# Side-chain recognition between a nanobody and a helix-turn-helix protein

Target, a helix-turn-helix protein from Pseudonocardiaceae: MSQNLDEFAGNSAADADQARIDAEDCGRLIEVARTEKGWSRTHLAETAGVPETEVIAFEEGRTSPVEPMLSTLLQAMGHI

Starting binder, a 126-residue nanobody: QVQLQESGGGLVQAGGSLTLSCAVSGLTVGYFTMGWFRQAPGKEREFVAAITALRGNTYYTDSVKGRFTISRDNAKNTVFLQMNSLKPEDTAVYYCAAQVVVRSRTIYTQEEYDYWGQGTQVTVSS

Computed backbone of the complex, before any changes:
């Protein structure tokens, strides 16, 4: 099972809310970078060497914003 | 290779101004949180300012609010720190840094920054 937002929930609802916000911001970052290049989600996935379902989940803020996925996606797009 | 190169430091009289620049290669600054830290002699490195990935929200340590402004020029891949109304207490080596992971709670924490410049000296005389 991949890491989920619930695994970031600490001892309070505020910690869970912040993890969700961070995941959404991270996903939006990737979506903006990808669409600015004119890339489809499929193209990003192929270039990064990851399943397209993982790109979709990441962009929708459903995946924990932990390394190495963020770096992997940014690297595929040439931003690092 | 990611490289961050600070410039613009120097000697300035109290009340004066300086602009620091951080030229970046190996990463695209608009997609990373960029920060400035400083270290005075005999003290630990401390947070000064940050600008967040994408949205560009800015954050400052209390002692510099209203006097310092962080900004970036994505076309030049460069981050700036405009320092006005300088005080002798601002004397330090200033470091530019980049944080890869998007986590709002870690922008103040030097251990969460992945790439660092070599620093530029700012000396404010009274």

The site is largely helical. The binder's first recognition loop, CDR1, meets target Leu29, Ala33, Glu36 and Leu74, along with the terminal His79 and Ile80. CDR2 lies beside target Leu29 and Val32, while CDR3 faces a region that includes target Asp22 and Glu67. Numbering is sequential along each chain and follows no antibody scheme.

All structures and binding effects described here are computed, not measured. Every swap is made in the binder, and each mutant is built on and compared with the best design so far.

## 1. Tyr31Val and Leu54Tyr

In the Tyr31Val/Leu54Tyr mutant, the predicted interaction is greatly weakened. In the starting binder, Tyr31 rests against target Leu29, Ala33 and His79 and hydrogen-bonds to Glu36, while binder Leu54 covers target Arg28, Leu29 and Val32. The mutant cannot be placed reliably. Valine may be too short or the new tyrosine too bulky, but their effects cannot be separated.

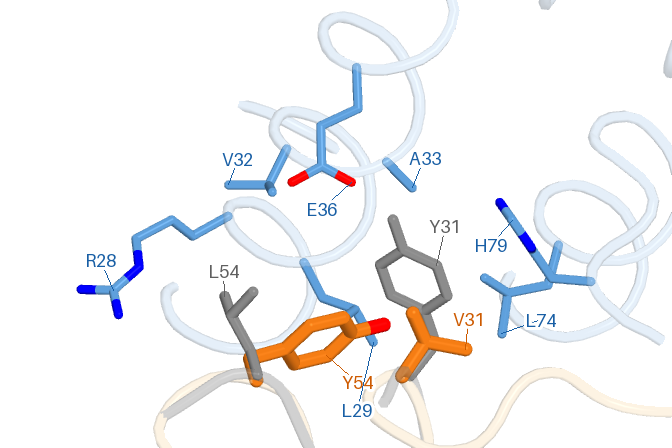
Tyr31Val and Leu54Tyr overlaid on the earlier pose, with old side chains gray, new ones orange, and target residues including Leu29, Val32 and Glu36 blue. In every panel, a dashed line is a polar contact in that particular model; the discussion ignores those that don't recur across predictions.

## 2. Val100Met and Arg103Tyr

Introducing Val100Met and Arg103Tyr into CDR3 decreases predicted affinity. The original residues only graze the surface, whereas methionine settles against target Leu70 and Ser71, and tyrosine against target Asp22. However, binder Ala53 leaves target Leu29, and binder Ser104 and Arg105 lose their hydrogen bond and salt bridge to target Gln18 and Asp15, respectively. These losses may outweigh the added packing.

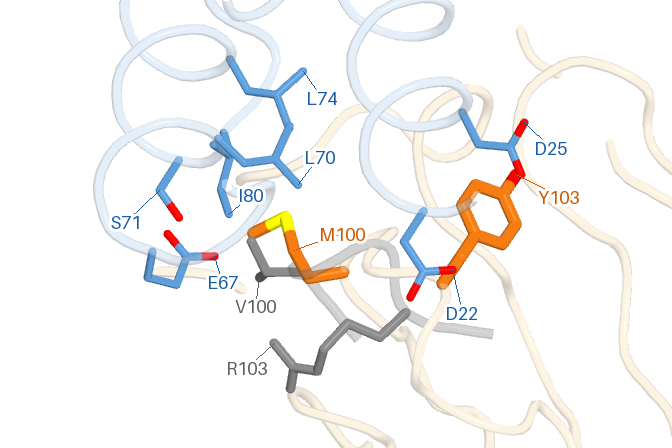
Val100Met and Arg103Tyr with target Asp22, Leu70 and Ser71.

## 3. Tyr31Phe and Gln110Glu

With Tyr31Phe and Gln110Glu, modelled binding appears essentially unaffected. Phenylalanine keeps the ring contacts with target Leu29, Ala33 and His79 but cannot hydrogen-bond to Glu36, suggesting that the ring matters more than the hydroxyl. Binder Ala53 loses touch with target Leu29, and binder position 110 has no lasting contact in either form. Neither swap is kept.

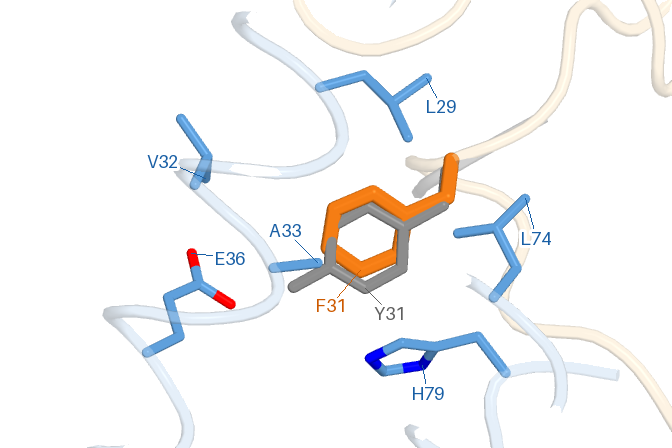
Tyr31Phe among target Leu29, Ala33, Glu36 and His79.

## 4. Tyr31Trp

The Tyr31Trp mutant is predicted to bind far less strongly than the best design so far. No dependable bound arrangement emerges. Tryptophan is also aromatic, but its fused rings probably fit poorly where tyrosine sat between target Leu29, Ala33 and His79.

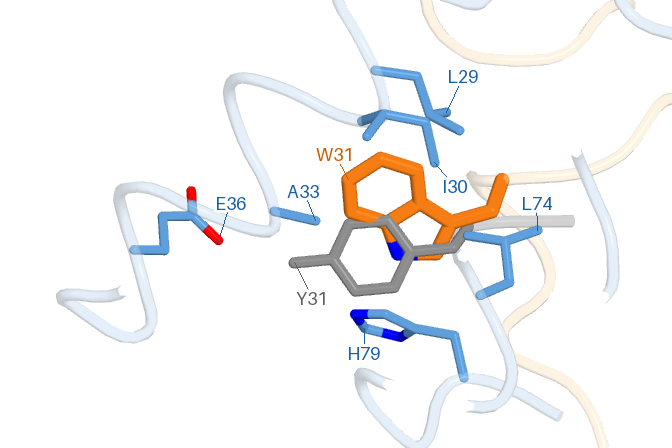
Tyr31Trp with target Leu29, Ile30, Ala33 and His79.

## 5. Gly26Ser and Arg55Ile

In the Gly26Ser/Arg55Ile mutant, the computed interaction is much weaker. Binder Gly26 originally brushes target His79 and Ile80, while binder Arg55 forms a salt bridge with target Asp25 close to the like-charged Arg28. Losing that bridge or glycine's flexibility could be responsible, but the mutant's placement is too uncertain to tell.

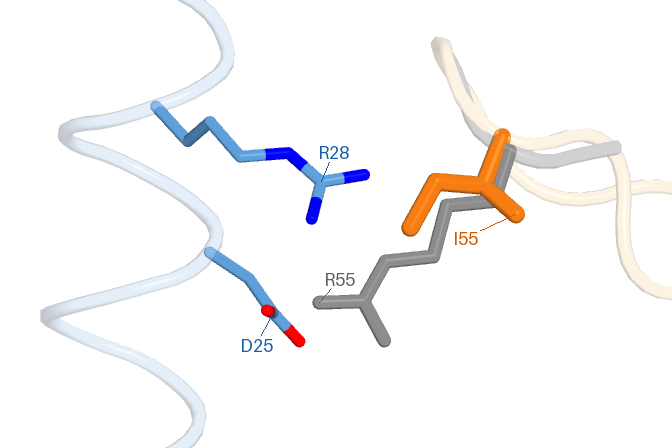
Arg55Ile overlaid on the earlier pose beside target Asp25 and Arg28.

## 6. Leu27Ile and Phe32Tyr

Introducing Leu27Ile and Phe32Tyr into CDR1 sharply decreases predicted affinity. Binder Leu27 had leaned on target Ile80, and binder Phe32 on target Leu74, His79 and Ile80. The complex is now poorly defined. Moving a branch point or pushing a hydroxyl into a largely nonpolar patch might each spoil a close fit.

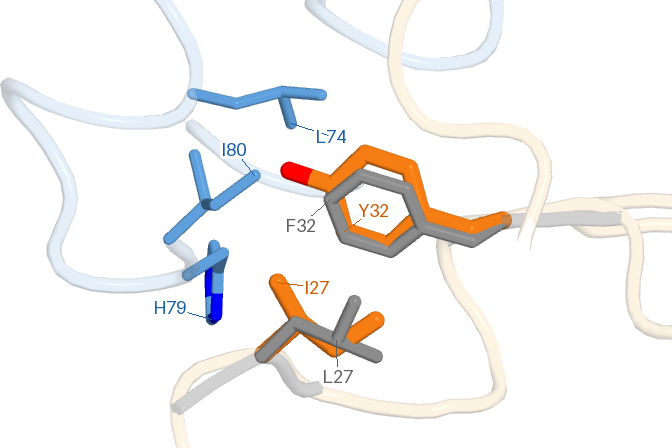
Leu27Ile and Phe32Tyr overlaid on the earlier pose with target Leu74, His79 and Ile80.

## 7. Leu27Phe and Val101Phe

With Leu27Phe and Val101Phe, modelled binding appears greatly diminished. Rigid rings replace the smaller side chains that touched target Ile80 and Glu67, respectively. Crowding at either position is plausible, although there is no trustworthy geometry to confirm it.

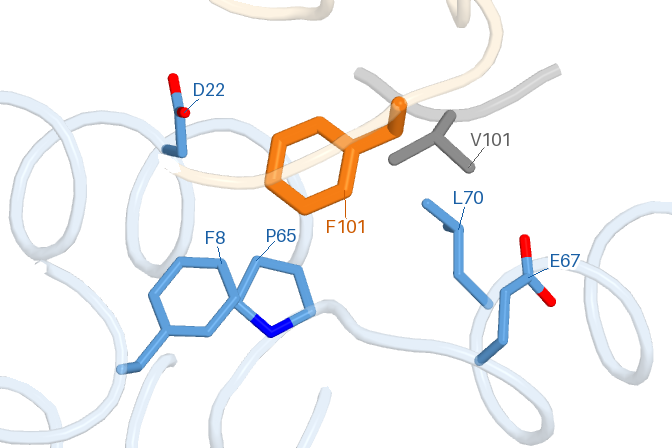
Val101Phe with target Phe8, Pro65, Glu67 and Leu70.

## 8. Val100Ile and Thr106Val

The Val100Ile/Thr106Val mutant is expected to bind about as strongly as the best design so far. Isoleucine firms up valine's glancing contacts with target Leu70 and Ile80, and binder Val102 gains contact with target Asp25. Binder position 106 has no steady partner before or after. The extra CDR3 packing brings no evident benefit, and the swaps are dropped.

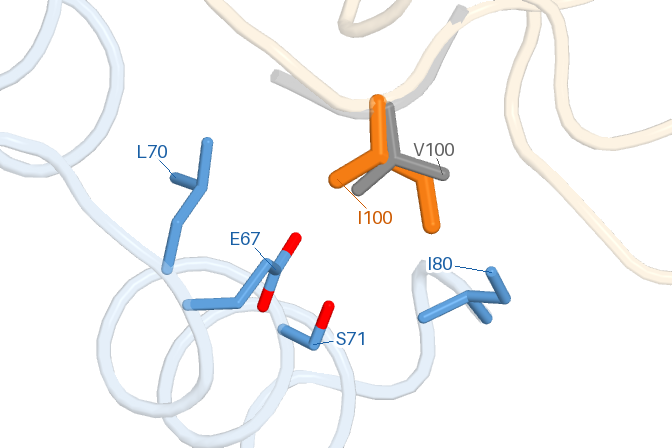
Val100Ile with target Glu67, Leu70, Ser71 and Ile80.

## 9. Phe32Leu

In the Phe32Leu mutant, the predicted interaction is severely weakened. No convincing complex is found. Leucine is hydrophobic but lacks the broad, flat face that met target Leu74, His79 and Ile80, so this single swap suggests that the patch selects for shape and size as well.

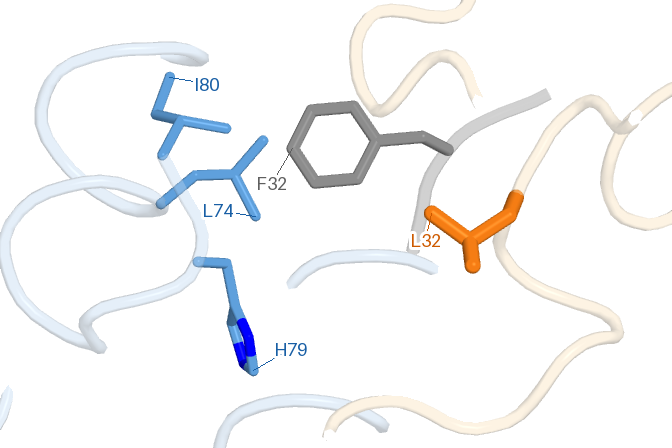
Phe32Leu with target Leu74, His79 and Ile80.

## 10. Thr28Tyr

Introducing Thr28Tyr into CDR1 greatly decreases computed affinity. Threonine lies against target His79 and hydrogen-bonds to it, with a further bond joining their backbones. The mutant's position is unresolved, but a bulky ring may prevent the close approach that these bonds require.

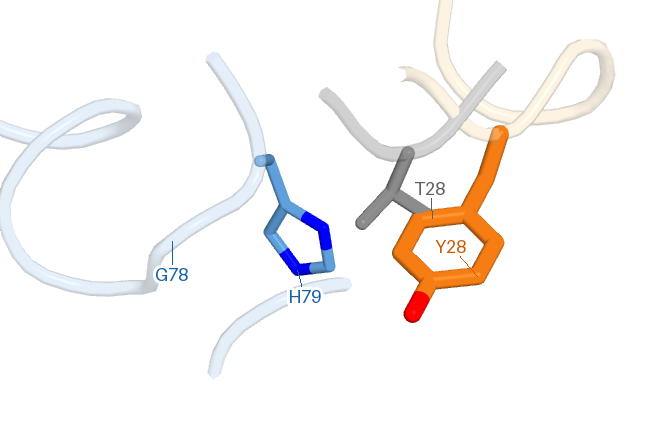
Thr28Tyr beside target Gly78 and His79.

## 11. Gly26Ala

In the presence of Gly26Ala, predicted binding appears about the same. Glycine skims target His79 and Ile80, alanine skims only Ile80, and binder Leu27 loses its packing there. A methyl group seems tolerable at this edge of CDR1, but the starting binder remains the best design so far.

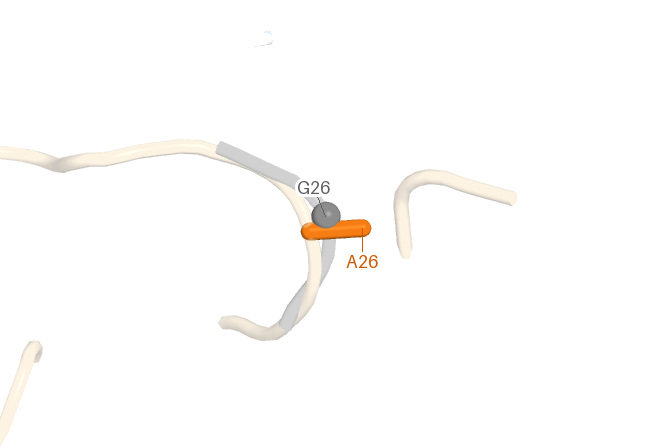
Gly26Ala, with no target residue near enough to draw.

## 12. Gly30Arg and Thr52Ser

The Gly30Arg/Thr52Ser mutant is predicted to bind more strongly than the best design so far. Where glycine had no stable contact, the long, positively charged arginine reaches from CDR1 to form a salt bridge with target Glu36. Binder position 52 has no steady partner in either form. Elsewhere in CDR2, Ala53, Leu54 and Arg55 lose contact with target Leu29, Arg28 and Asp25, respectively. The new bridge is a plausible source of the gain, though neither swap is tested alone. Both are carried forward.

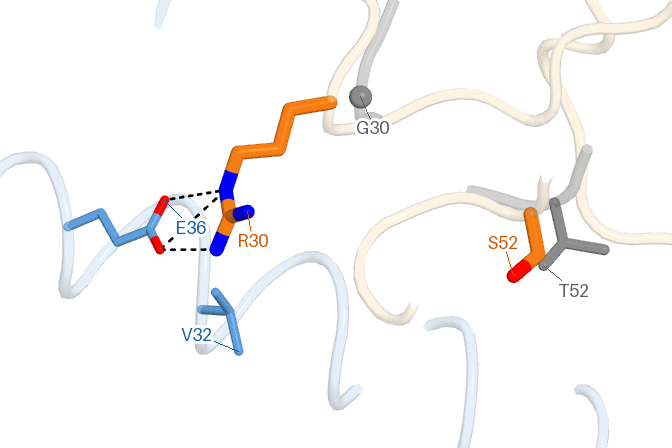
Gly30Arg and Thr52Ser with target Val32 and Glu36.

## 13. Phe32Lys and Arg55Tyr

In the Phe32Lys/Arg55Tyr mutant, the modelled interaction is greatly weakened. No reliable binding mode remains. Tyrosine removes a positive charge near target Arg28, but lysine brings one where phenylalanine met target Leu74 and Ile80. Losing the ring and burying a charge could outweigh any relief from repulsion.

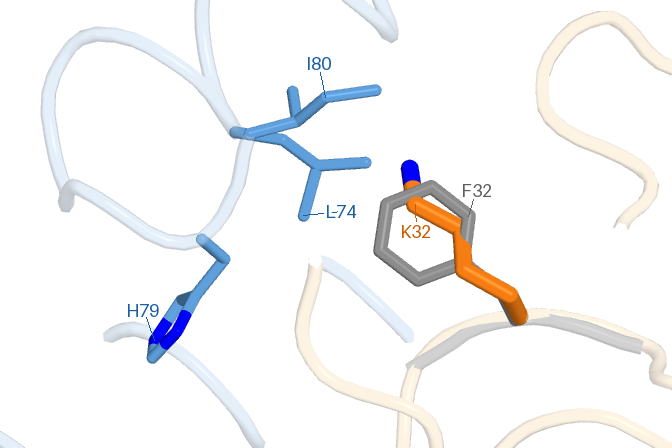
Phe32Lys overlaid on the earlier pose with target Leu74, His79 and Ile80.

## 14. Tyr31Lys and Val100Glu

Introducing Tyr31Lys and Val100Glu steeply decreases predicted affinity. Lysine replaces the ring lying against target Leu29, Ala33 and His79, while glutamate puts a negative charge where valine grazed target Glu67 and Leu70. Either could be unfavorable, and the new contacts cannot be established.

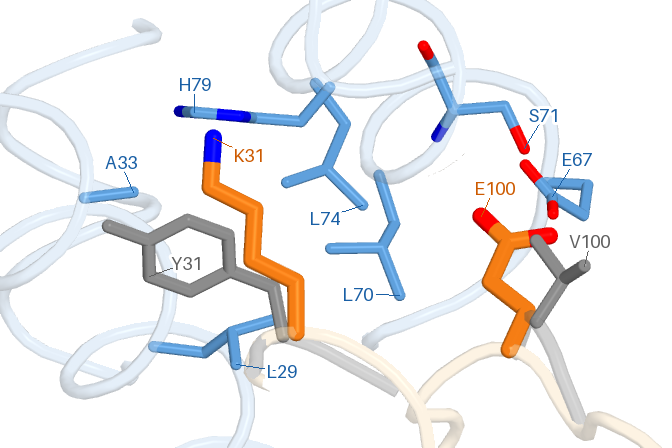
Tyr31Lys and Val100Glu overlaid on the earlier pose with target Leu29, Ala33, Glu67 and Leu70.

## 15. Tyr31Ser and Leu54Ile

With Tyr31Ser and Leu54Ile, computed binding appears much diminished. Serine offers a hydroxyl but lacks tyrosine's ring and its reach toward target Glu36. Isoleucine reshapes the side chain that covered target Leu29 and Val32. Both patches may suffer, although the complex is too uncertain to show how.

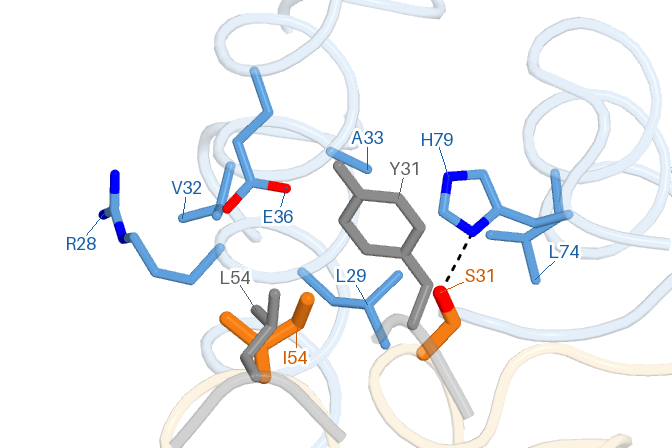
Tyr31Ser and Leu54Ile with target Leu29, Val32, Ala33 and Glu36.

## 16. Arg30Pro and Leu54Ile

The Arg30Pro/Leu54Ile mutant is expected to bind far less strongly than the best design so far. Proline gives up the salt bridge to target Glu36 and may constrain CDR1. Isoleucine retains target Leu29 but loses Val32. Binder Arg55 regains its bridge to target Asp25, which apparently does not compensate.

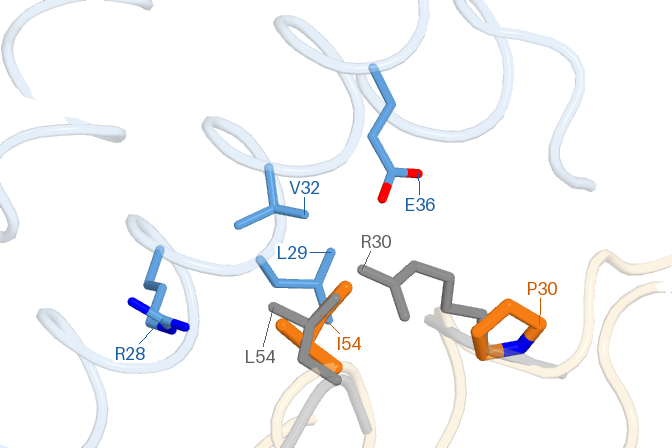
Arg30Pro and Leu54Ile with target Leu29, Val32 and Glu36.

## 17. Tyr31Ser

In the Tyr31Ser mutant, the predicted interaction is drastically weakened. Even with binder Leu54 intact, serine leaves the complex without a well-defined structure. Since phenylalanine was tolerated here, the likely cause is lost ring packing against target Leu29, Ala33 and His79.

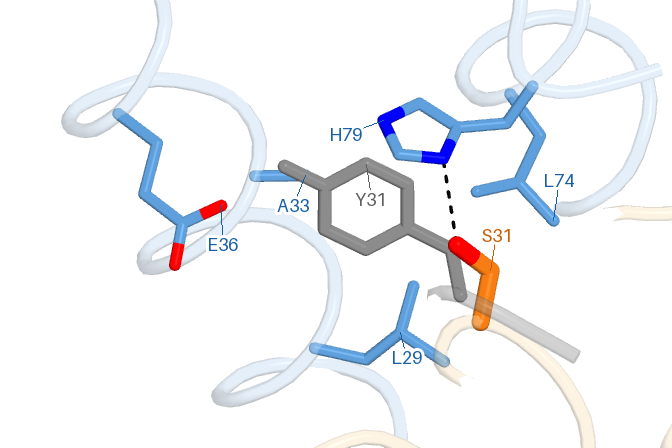
Tyr31Ser with target Leu29, Ala33, Glu36 and His79.

## 18. Asn57Asp and Ser104Ile

Introducing Asn57Asp into CDR2 and Ser104Ile into CDR3 increases predicted affinity. By this stage binder Ser104 only brushes target Gln18 and Asp22, and neither new side chain holds a steady contact. The changes lie elsewhere: binder Arg103 forms a salt bridge with target Asp22, and target Leu29 exchanges contact with binder Tyr31 for binder Val102. CDR3 may settle differently, but neither swap can be credited individually. Both are kept.

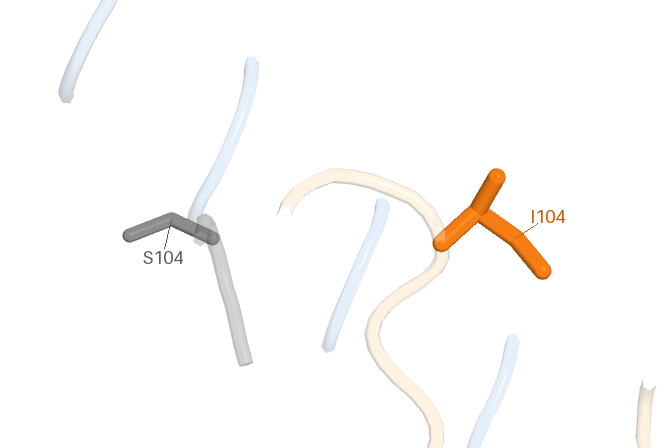
Ser104Ile with the earlier binder overlaid on the new pose and no target residue near enough to draw.

## 19. Thr109Arg

In the presence of Thr109Arg, modelled binding appears enhanced. Neither residue at this CDR3 position touches the target consistently. Binder Arg105 gains packing against target Ile21, while binder Val102 leaves target Leu29. Added positive charge may suit this acidic target at a distance, but the contacts alone do not explain the gain. The swap is kept.

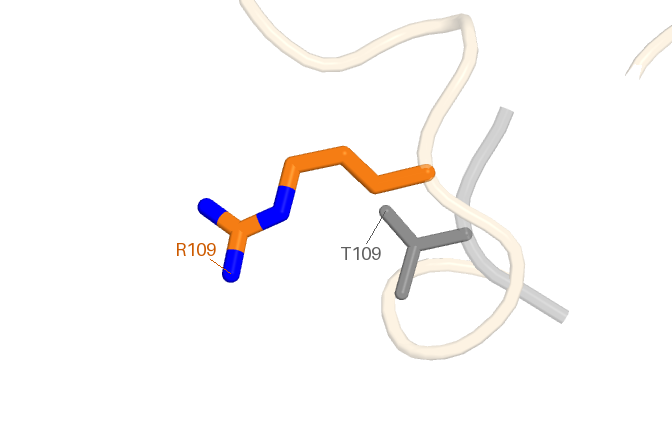
Thr109Arg, with no target residue near enough to draw.

## The final design

The best design overall carries Gly30Arg, Thr52Ser, Asn57Asp, Ser104Ile and Thr109Arg. It is predicted to bind far better than the starting nanobody, and its interface is modelled with confidence.

Final sequence: QVQLQESGGGLVQAGGSLTLSCAVSGLTVRYFTMGWFRQAPGKEREFVAAISALRGDTYYTDSVKGRFTISRDNAKNTVFLQMNSLKPEDTAVYYCAAQVVVRIRTIYRQEEYDYWGQGTQVTVSS

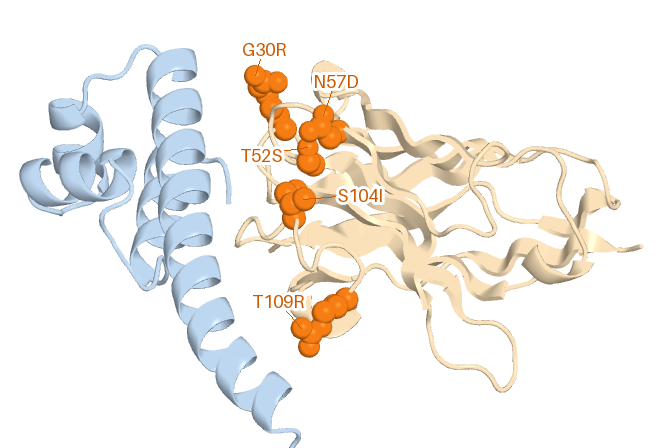
The final complex, with the target pale blue, the binder pale orange and side chains that differ from the start as orange spheres.

## What this target wants from a binder

The predictions favor a closely fitted CDR1. Binder position 31 prefers a single aromatic ring, tyrosine or phenylalanine, against target Ala33 and His79. Binder position 32 prefers phenylalanine against target Leu74, His79 and Ile80, and the compact binder Thr28 hydrogen-bonds to target His79. Around this core, binder Leu27 and Tyr115 meet target Ile80, binder Leu54 covers target Leu29 and Val32, and binder Val101 meets target Val66 and Glu67. None of these supporting residues is tested alone.

The favored designs also set arginines against the target's acidic residues: binder Arg30, Arg103 and Arg105 pair with target Glu36, Asp22 and Asp17, respectively. Positions without direct contact can matter too, as binder Arg109 shows.

The predictions argue against shrinking, enlarging or charging the aromatic residues at binder positions 31 and 32, and against a bulky ring at position 28. Mutants with extra packing at position 100 show no advantage. The preferred binder keeps the shape of its core and adds complementary charge around it.